# Reading an Interface: A Minibinder on a Universal Stress Protein

The target is a universal stress protein from Cyanophyceae, possibly one domain of it. The binder is an 83-residue minibinder. Both the structures and the shifts in binding come from a computational model judging predicted interfaces; nothing here is measured.

Target sequence: MFNKILVALNTNAIGQQIFEHALTLATASNAELLLLHVISPSDDGYLDASTMETYSVYDNVNYYVNQWESLKQEGIEFLTLLNNQAIAKGIASDSTQKIGEPSRTICEVARSSQADLIVLGRRGLSGMSEFFLGSVSNYVLHHAPCSVLTVQGVT

Starting binder sequence: SDDDNELEVEVGNYKLIMRRDDEEGTVHVIIKDAKSDEDLMEARFPTEQLSFLPLLVRFSDEEKEKLEKKLDEMEDELERRRQ

In silico complex, binder last:
Amino acid sequence: MFNKILVALNTNAIGQQIFEHALTLATASNAELLLLHVISPSDDGYLDASTMETYSVYDNVNYYVNQWESLKQEGIEFLTLLNNQAIAKGIASDSTQKIGEPSRTICEVARSSQADLIVLGRRGLSGMSEFFLGSVSNYVLHHAPCSVLTVQGVT
Amino acid sequence: SDDDNELEVEVGNYKLIMRRDDEEGTVHVIIKDAKSDEDLMEARFPTEQLSFLPLLVRFSDEEKEKLEKKLDEMEDELERRRQ
């Protein structure tokens, strides 16, 4: 029986599917949820060399700040929506946003929150797998302090 | 060898590959589409939590019943291989 399920998710349709799996498990186990959105500079708003060459130093800073604030706001709105869905089904749910490398951050949050299950996506399914999500799920499967479920999303 | 601790079974439209790690006391499970062989889910959990597998993968009630029977058979087979 699980008591606290950490759900690591991105702000997309796959994230919704991952949440729905976790909500089903929480309902069946009477577990609470902790929803985690990790913002990674390399994955969610990376500025490549061609972008930086297009803008001045001051323009590059503003571009990065605006991308950062947009990612934070999108994540907050998404987490709020999912928390409301869980609460509507009678499941205690909380959420947190972290900045950092997703695989280590997920394991650190699982440890500090005492989660006994982590649920996260395995890979993208659009035919062009999201390579970075595969490496994150593999790391978590082998380094997490608790049980892990990875779910392949459907697009 | 690691092959002695690994079992493969089909349940409904799924293929389950289960490998036990006796040193860590865990089970690693890969769930694939039986026809396409595409990985659908992957999990690692303590061996004593194997009975949670039907919940982890959201099988239909019919598939859960078939899985429970297969898990009993696999548990018997793994015990036999320890001999």
């Amino acid at each position: 029986m699980f008591n606290k399920i950490l759900v690591a998710l991105n702000t997309n349709a796959i994230g919704q599917q991952i949440f729905e799996h976790a909500l089903t498990l929480a309902t069946a186990s009477n577990a609470e949820l902790l929803l985690l959105h990790v913002i990674s500079p390399s994955d969610d708003g990376y500025l490549d060399a061609s972008t930086m060459e297009t803008y001045s130093v001051y323009d590059n800073v503003n571009y990065y700040v605006n991308q950062w604030e947009s990612l934070k706001q999108e994540g907050i709105e998404f987490l709020t929506l999912l928390n409301n869905q869980a609460i509507a089904k009678g499941i205690a749910s909380d959420s947190t946003q972290k900045i950092g490398e997703p695989s280590r951050t997920i394991c650190e949050v699982a440890r500090s929150s005492q989660a006994d299950l982590i649920v996260l996506g395995r890979r993208g399914l659009s035919g062009m797998s999201e390579f970075f999500l595969g490496s994150v799920s593999n790391y978590v499967l082998h380094h997490a302090p608790c049980s892990v479920l990875t779910v392949q999303g459907v697009t | 060898s690691d092959d002695d601790n690994e079992l493969e079974v089909e349940v409904g439209n799924y293929k389950l590959i289960m490998r036990r790690d006796d040193e860590e006391g865990t089970v690693h499970v890969i769930i694939k589409d039986a026809k396409s062989d595409e990985d659908l889910m992957e999990a690692r959990f303590p061996t004593e939590q194997l009975s949670f597998l039907p919940l982890l993968v959201r099988f239909s009630d019919e598939e859960k019943e078939k899985l429970e029977k297969k898990l009993d058979e696999m548990e018997d087979e793994l015990e036999r291989r320890r001999q």

## The target site and the starting contacts

The site centers on a target strand, S147 to Q152. Beside it lie target R122, the loop around A144 to C146, a helix carrying H21 and L25, and the chain start, M1 and F2. In the starting design, the binder's fourth strand (L40 to F45) pairs with the target strand, while its loop at F52 and the helix after it reach toward F2, L25 and H21. The starting design is the first parent; a variant replaces it only if its predicted binding improves.

## The pairing strand

Does E42D, in the middle of the binder's fourth strand, compromise recognition of the target?

Prediction: Yes, recognition is compromised, and the parent stays. In the parent, E42 forms a salt bridge with target R122, rests against L141 and shares backbone hydrogen bonds with T150. The model finds no reliable placement for D42, so its new contacts are unknown. Aspartate keeps the charge but is shorter, which may leave R122 harder to reach.

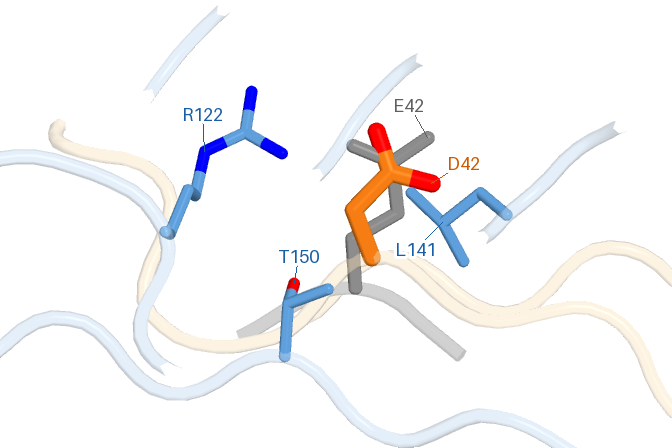
Close-up of E42D, laid onto the earlier design's pose, with the old side chain gray, the new one orange and target residues R122, L141 and T150 blue. The close-ups each come from a single predicted structure, whose polar contacts are dashed; some don't hold up in repeat predictions, and the text doesn't count them.

Is the A43L variant, one position along the same strand, an improvement over the running best for binding the target?

Prediction: No, it's a step backward, and the parent is unchanged. The small A43 sits against target L149. The pose for L43 is too uncertain to read. Leucine is hydrophobic too, so the likelier problem is size: the bulkier side chain may crowd the strand pairing.

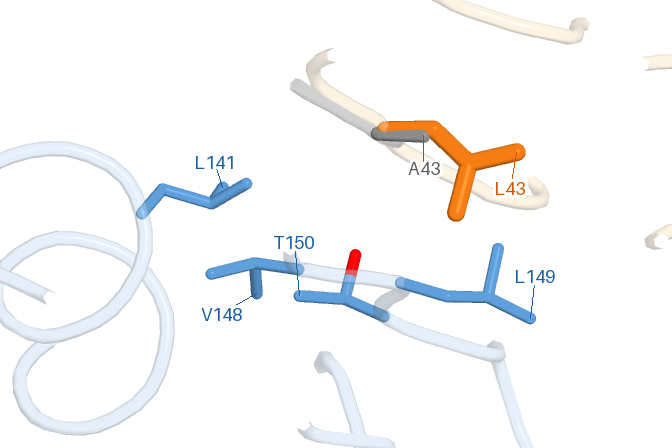
Close-up of A43L, laid onto the earlier design's pose, with target residues L141, V148, L149 and T150.

## The loop and the start of the helix

Tell me whether the variant carrying F52Y in the loop, with V57S and R58F in the first helix, gains or loses affinity for the target.

Prediction: It gains affinity, by a large margin, and becomes the new parent with all three mutations. F52 touches target M1 and F2, whereas Y52 has no steady contact. V57 has none either, but S57 meets L25. R58 lies against H21 and T24; F58 instead covers H21, L149 and V151. The aromatic ring probably suits that partly greasy surface, but the mutations arrive together and the whole pose shifts, even losing E42's salt bridge with R122, so none can take the credit alone.

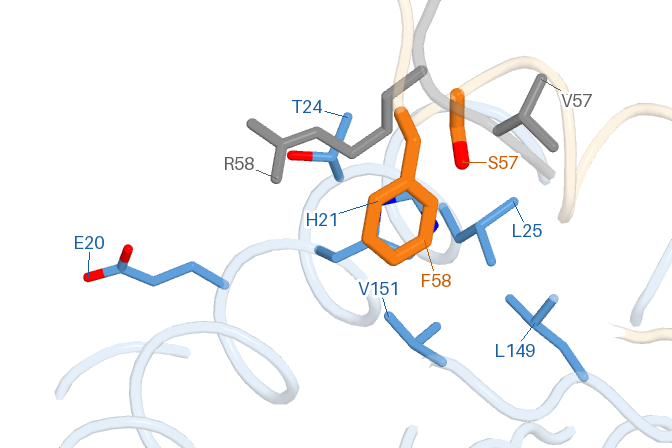
Close-up of R58F and V57S, with target residues E20, H21, T24, L25, L149 and V151.

## Where strand and helix share the target

Would you keep the A43K variant, back on the fourth strand, or drop it?

Prediction: Drop it; binding suffers badly. A43 still rests against target L149 in the parent, and the model gives K43 no dependable position. Lysine is both larger than alanine and charged, a likely poor match for a small space beside leucine. The parent holds.

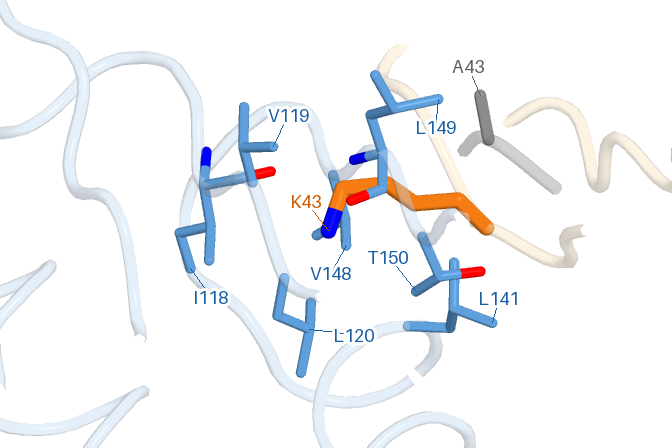
Close-up of A43K, laid onto the earlier design's pose, with target residues I118, V119, L120, L141, V148, L149 and T150.

Suppose L55F were present in the first helix. Would this binder become a poorer binder of the target?

Prediction: Yes, a much poorer one, so L55 remains. In the parent, L55 makes only a slight contact with target L149, and F55 cannot be placed with confidence. So modest a contact doesn't explain so large a loss, though the added bulk of phenylalanine may disturb its surroundings.

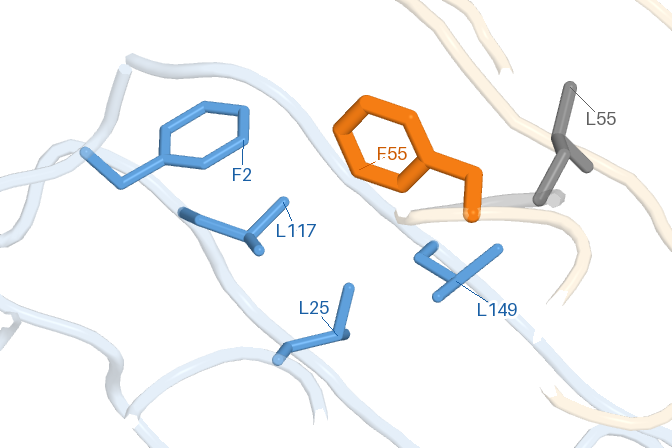
Close-up of L55F, with target residues F2, L25, L117 and L149.

How would binding to the target shift if the binder took on E42K in its fourth strand?

Prediction: It would probably weaken, and sharply; the parent keeps E42. That glutamate now lies against target L141 and holds its backbone hydrogen bonds with T150. No trustworthy pose emerges for K42. The mutation swaps a negative charge for a positive one in the neighborhood of positively charged R122, so repulsion is a plausible cause.

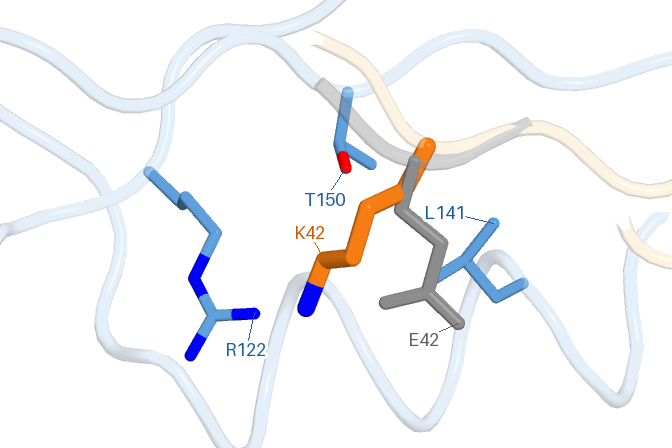
Close-up of E42K, laid onto the earlier design's pose, with target residues R122, L141 and T150.

Do E42A and R44D on the strand, together with L55A on the helix, compromise recognition of the target?

Prediction: Yes, recognition is severely compromised, and none of the three is carried forward. The parent's R44 hydrogen-bonds through its side chain to the backbone of target L141, lies along L141 and H142, and pairs backbone to backbone with V148. E42 contributes its contacts with L141 and T150; L55 adds little. The new contacts can't be read. R44D reverses a charge, which may cost the arginine's contacts, but the trial can't separate the three effects.

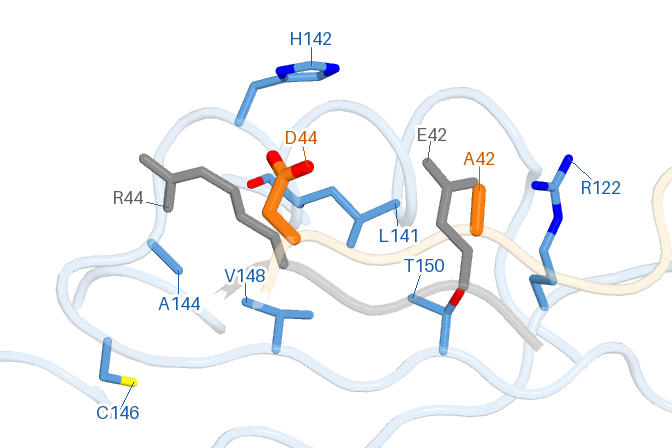
Close-up of R44D and E42A, laid onto the earlier design's pose, with target residues R122, L141, H142, A144, C146, V148 and T150.

Is the variant with E42L on the strand and L53G and S57Y on the helix an improvement over the running best for binding the target?

Prediction: No, it's a long step backward, and the parent stands. E42 has the contacts already described, while L53 and S57 both touch target L25. The mutated residues have no clear positions in the model. Glycine has no side chain with which to replace L53's hydrophobic contact, a likely part of the loss, though the share of each mutation is unknown.

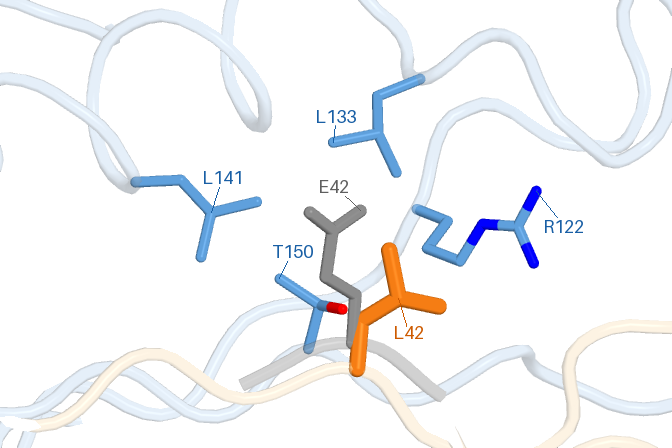
Close-up of E42L, with target residues R122, L133, L141 and T150.

Tell me whether the variant with L40I and A43L on the strand and P54D at the start of the helix gains or loses affinity for the target.

Prediction: It loses affinity, heavily, and the parent is retained. L40 pairs with target Q152 through its backbone, A43 meets L149, and P54 nestles among F2, L117 and L149. The replacements' contacts remain unresolved. P54D puts a charge among hydrophobic residues, which probably hurts, but the other two mutations may contribute.

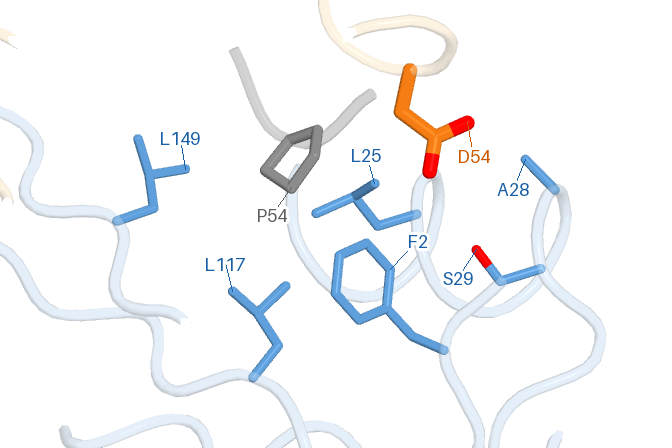
Close-up of P54D, laid onto the earlier design's pose, with target residues F2, L25, A28, S29, L117 and L149.

Would you keep the variant with P54Y, S57N and F58Q, all on the first helix, or drop it?

Prediction: Drop it; binding suffers greatly, and the parent keeps all three residues. P54 contacts target F2, L117 and L149, S57 contacts L25, and F58 covers H21, L149 and V151. Their replacements have no settled pose. Glutamine is polar and lacks an aromatic ring, so it probably covers that surface less well, though F58Q isn't tested alone here.

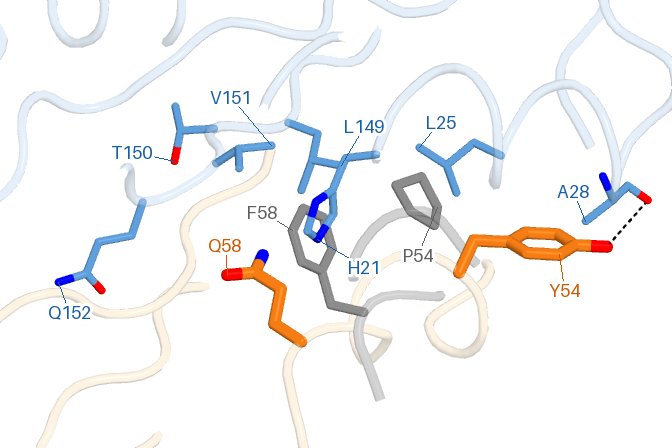
Close-up of P54Y and F58Q, with target residues H21, L25, A28, L149, T150, V151 and Q152.

Suppose E38D in the loop, and L40P and R44Y on the strand, were present. Would this binder become a poorer binder of the target?

Prediction: Yes, a far poorer one, and the parent is kept. E38 only grazes target Q152, but L40 pairs with Q152 through its backbone, and R44 holds L141, H142 and V148. The model can't place the new residues securely. Proline generally fits poorly in a paired strand, so L40P is a reasonable suspect, not a proven one.

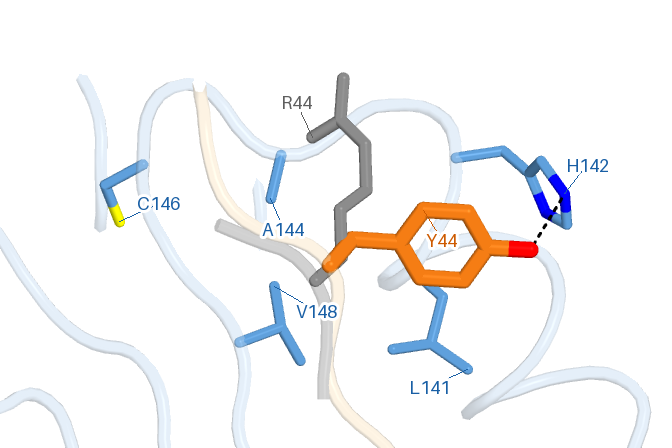
Close-up of R44Y, with target residues L141, H142, A144, C146 and V148.

## The loop facing the target's chain start

How would binding to the target shift if the binder took on S51D, in the loop before the first helix?

Prediction: It would probably strengthen, by a clear step, making this variant the new parent. S51 touches target F2. D51 keeps that contact and adds a side-chain hydrogen bond to the backbone of M1, a likely source of the gain. Elsewhere, E42 regains its salt bridge with R122, while M41 loses its contact with V151.

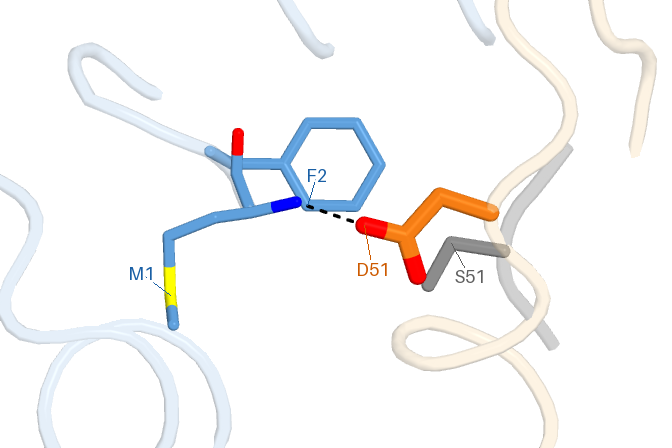
Close-up of S51D, with target residues M1 and F2.

Do R44Q on the strand, D51S in the loop and P54A on the helix compromise recognition of the target?

Prediction: Yes, recognition is badly compromised, and the parent keeps R44, D51 and P54. In this parent, R44's side chain hydrogen-bonds to the backbone of target L141, A144 and C146. D51 holds M1 and F2, and P54 contacts F2, L25, L117 and L149. What replaces these contacts is unclear. Glutamine is shorter than arginine and uncharged, so it may not span the same partners, but the three mutations can't be untangled.

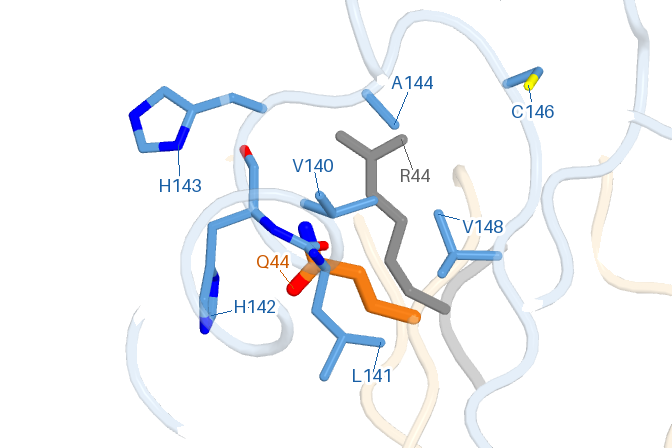
Close-up of R44Q, laid onto the earlier design's pose, with target residues V140, L141, H142, H143, A144, C146 and V148.

## The neighboring strand and the leading loop

Is the H28A variant, changed on the binder's third strand, an improvement over the running best for binding the target?

Prediction: No, it's a large step backward, so H28 stays. H28 has only a light contact with target L141 and H142, and A28 has no steady one. R44 also loses its hydrogen bond to A144, D51 its contact with F2, and L53 its contact with L25; L55 gains L149 and F58 gains L25. The direct loss looks too small to explain the result by itself.

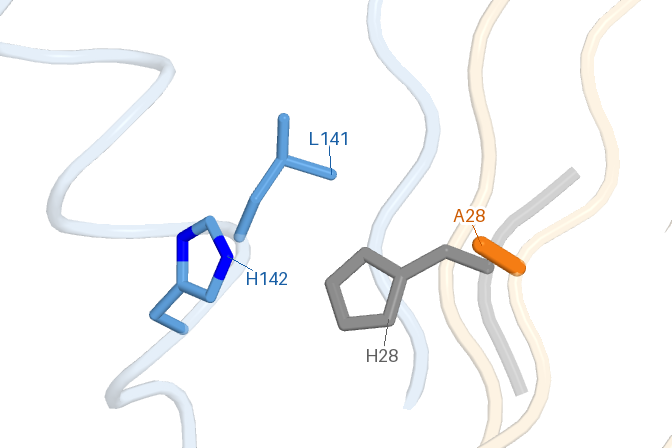
Close-up of H28A, with target residues L141 and H142.

Tell me whether the D39E variant, changed in the loop leading into the fourth strand, gains or loses affinity for the target.

Prediction: It gains affinity, plainly, and becomes the new parent. D39 and E39 both form a salt bridge with target R122. Glutamate is longer with the same charge, but the listed contacts don't show why it does better.

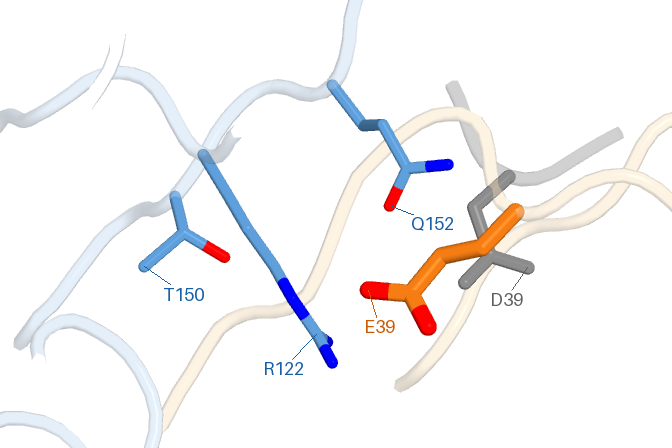
Close-up of D39E, with target residues R122, T150 and Q152.

## The helix face over H21 and V151

Would you keep the F58R variant, changed on the first helix, or drop it?

Prediction: Drop it; binding suffers greatly, and F58 stays. F58 covers target H21, L149 and V151. R58 gives up those contacts for a side-chain hydrogen bond to the backbone of Q152. M41 gains L149 and S57 gains L25, but R44 loses its hydrogen bonds to A144 and C146. A charged chain probably repays little of the aromatic contact it replaces.

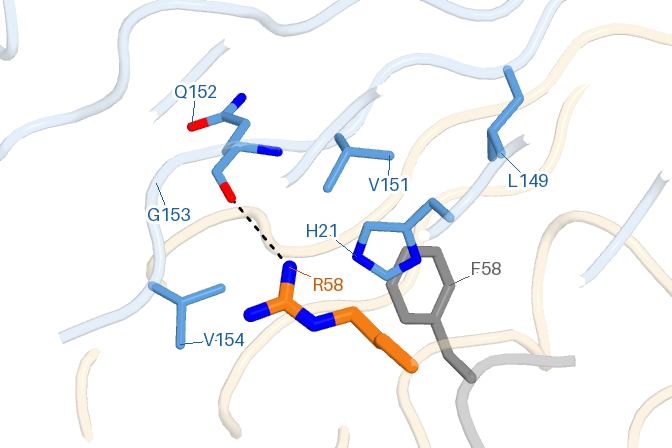
Close-up of F58R, with target residues H21, L149, V151, Q152, G153 and V154.

## The best design and what the target wants

The overall best is the D39E variant, which also carries S51D, F52Y, V57S and R58F. It is predicted to bind far better than the starting design.

Final binder sequence: SDDDNELEVEVGNYKLIMRRDDEEGTVHVIIKDAKSDEELMEARFPTEQLDYLPLLSFFSDEEKEKLEKKLDEMEDELERRRQ

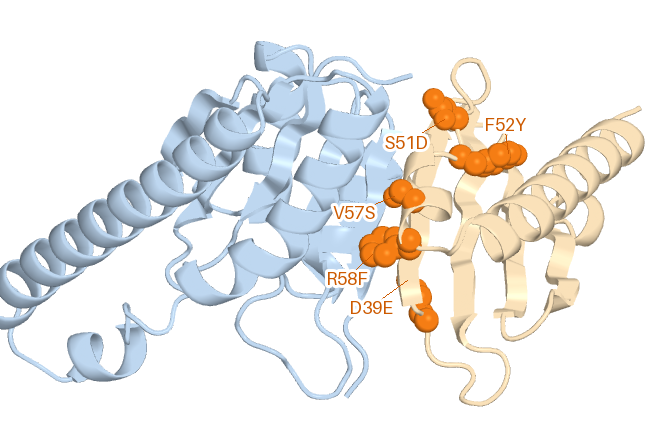
The whole final complex, with the target pale blue, the binder pale orange and the side chains that differ from the start shown as orange spheres.

The predictions favor a binder strand paired with target S147 to Q152, bordered by acidic residues facing R122. Position 42 wants glutamate: shortening it or reversing its charge is predicted to hurt. Position 39 also wants an acid, with glutamate ahead of aspartate for reasons the contacts leave open. Position 43 wants a small side chain; leucine and lysine both fare worse alone.

On the helix, position 58 wants an aromatic, hydrophobic side chain over H21, L149 and V151, and arginine there is best avoided. In the loop, aspartate at 51 suits the chain start at M1 and F2. H28 and L55 are worth keeping, although their light contacts don't account for how much their replacement costs.

Other advice is more tentative. R44 reaches several backbone partners around L141 to C146, and P54 and L53 fill hydrophobic contacts near L25, but they change only alongside other residues, always with large predicted losses. Keeping them is the cautious choice. The separate value of Y52 and S57 also remains unsettled.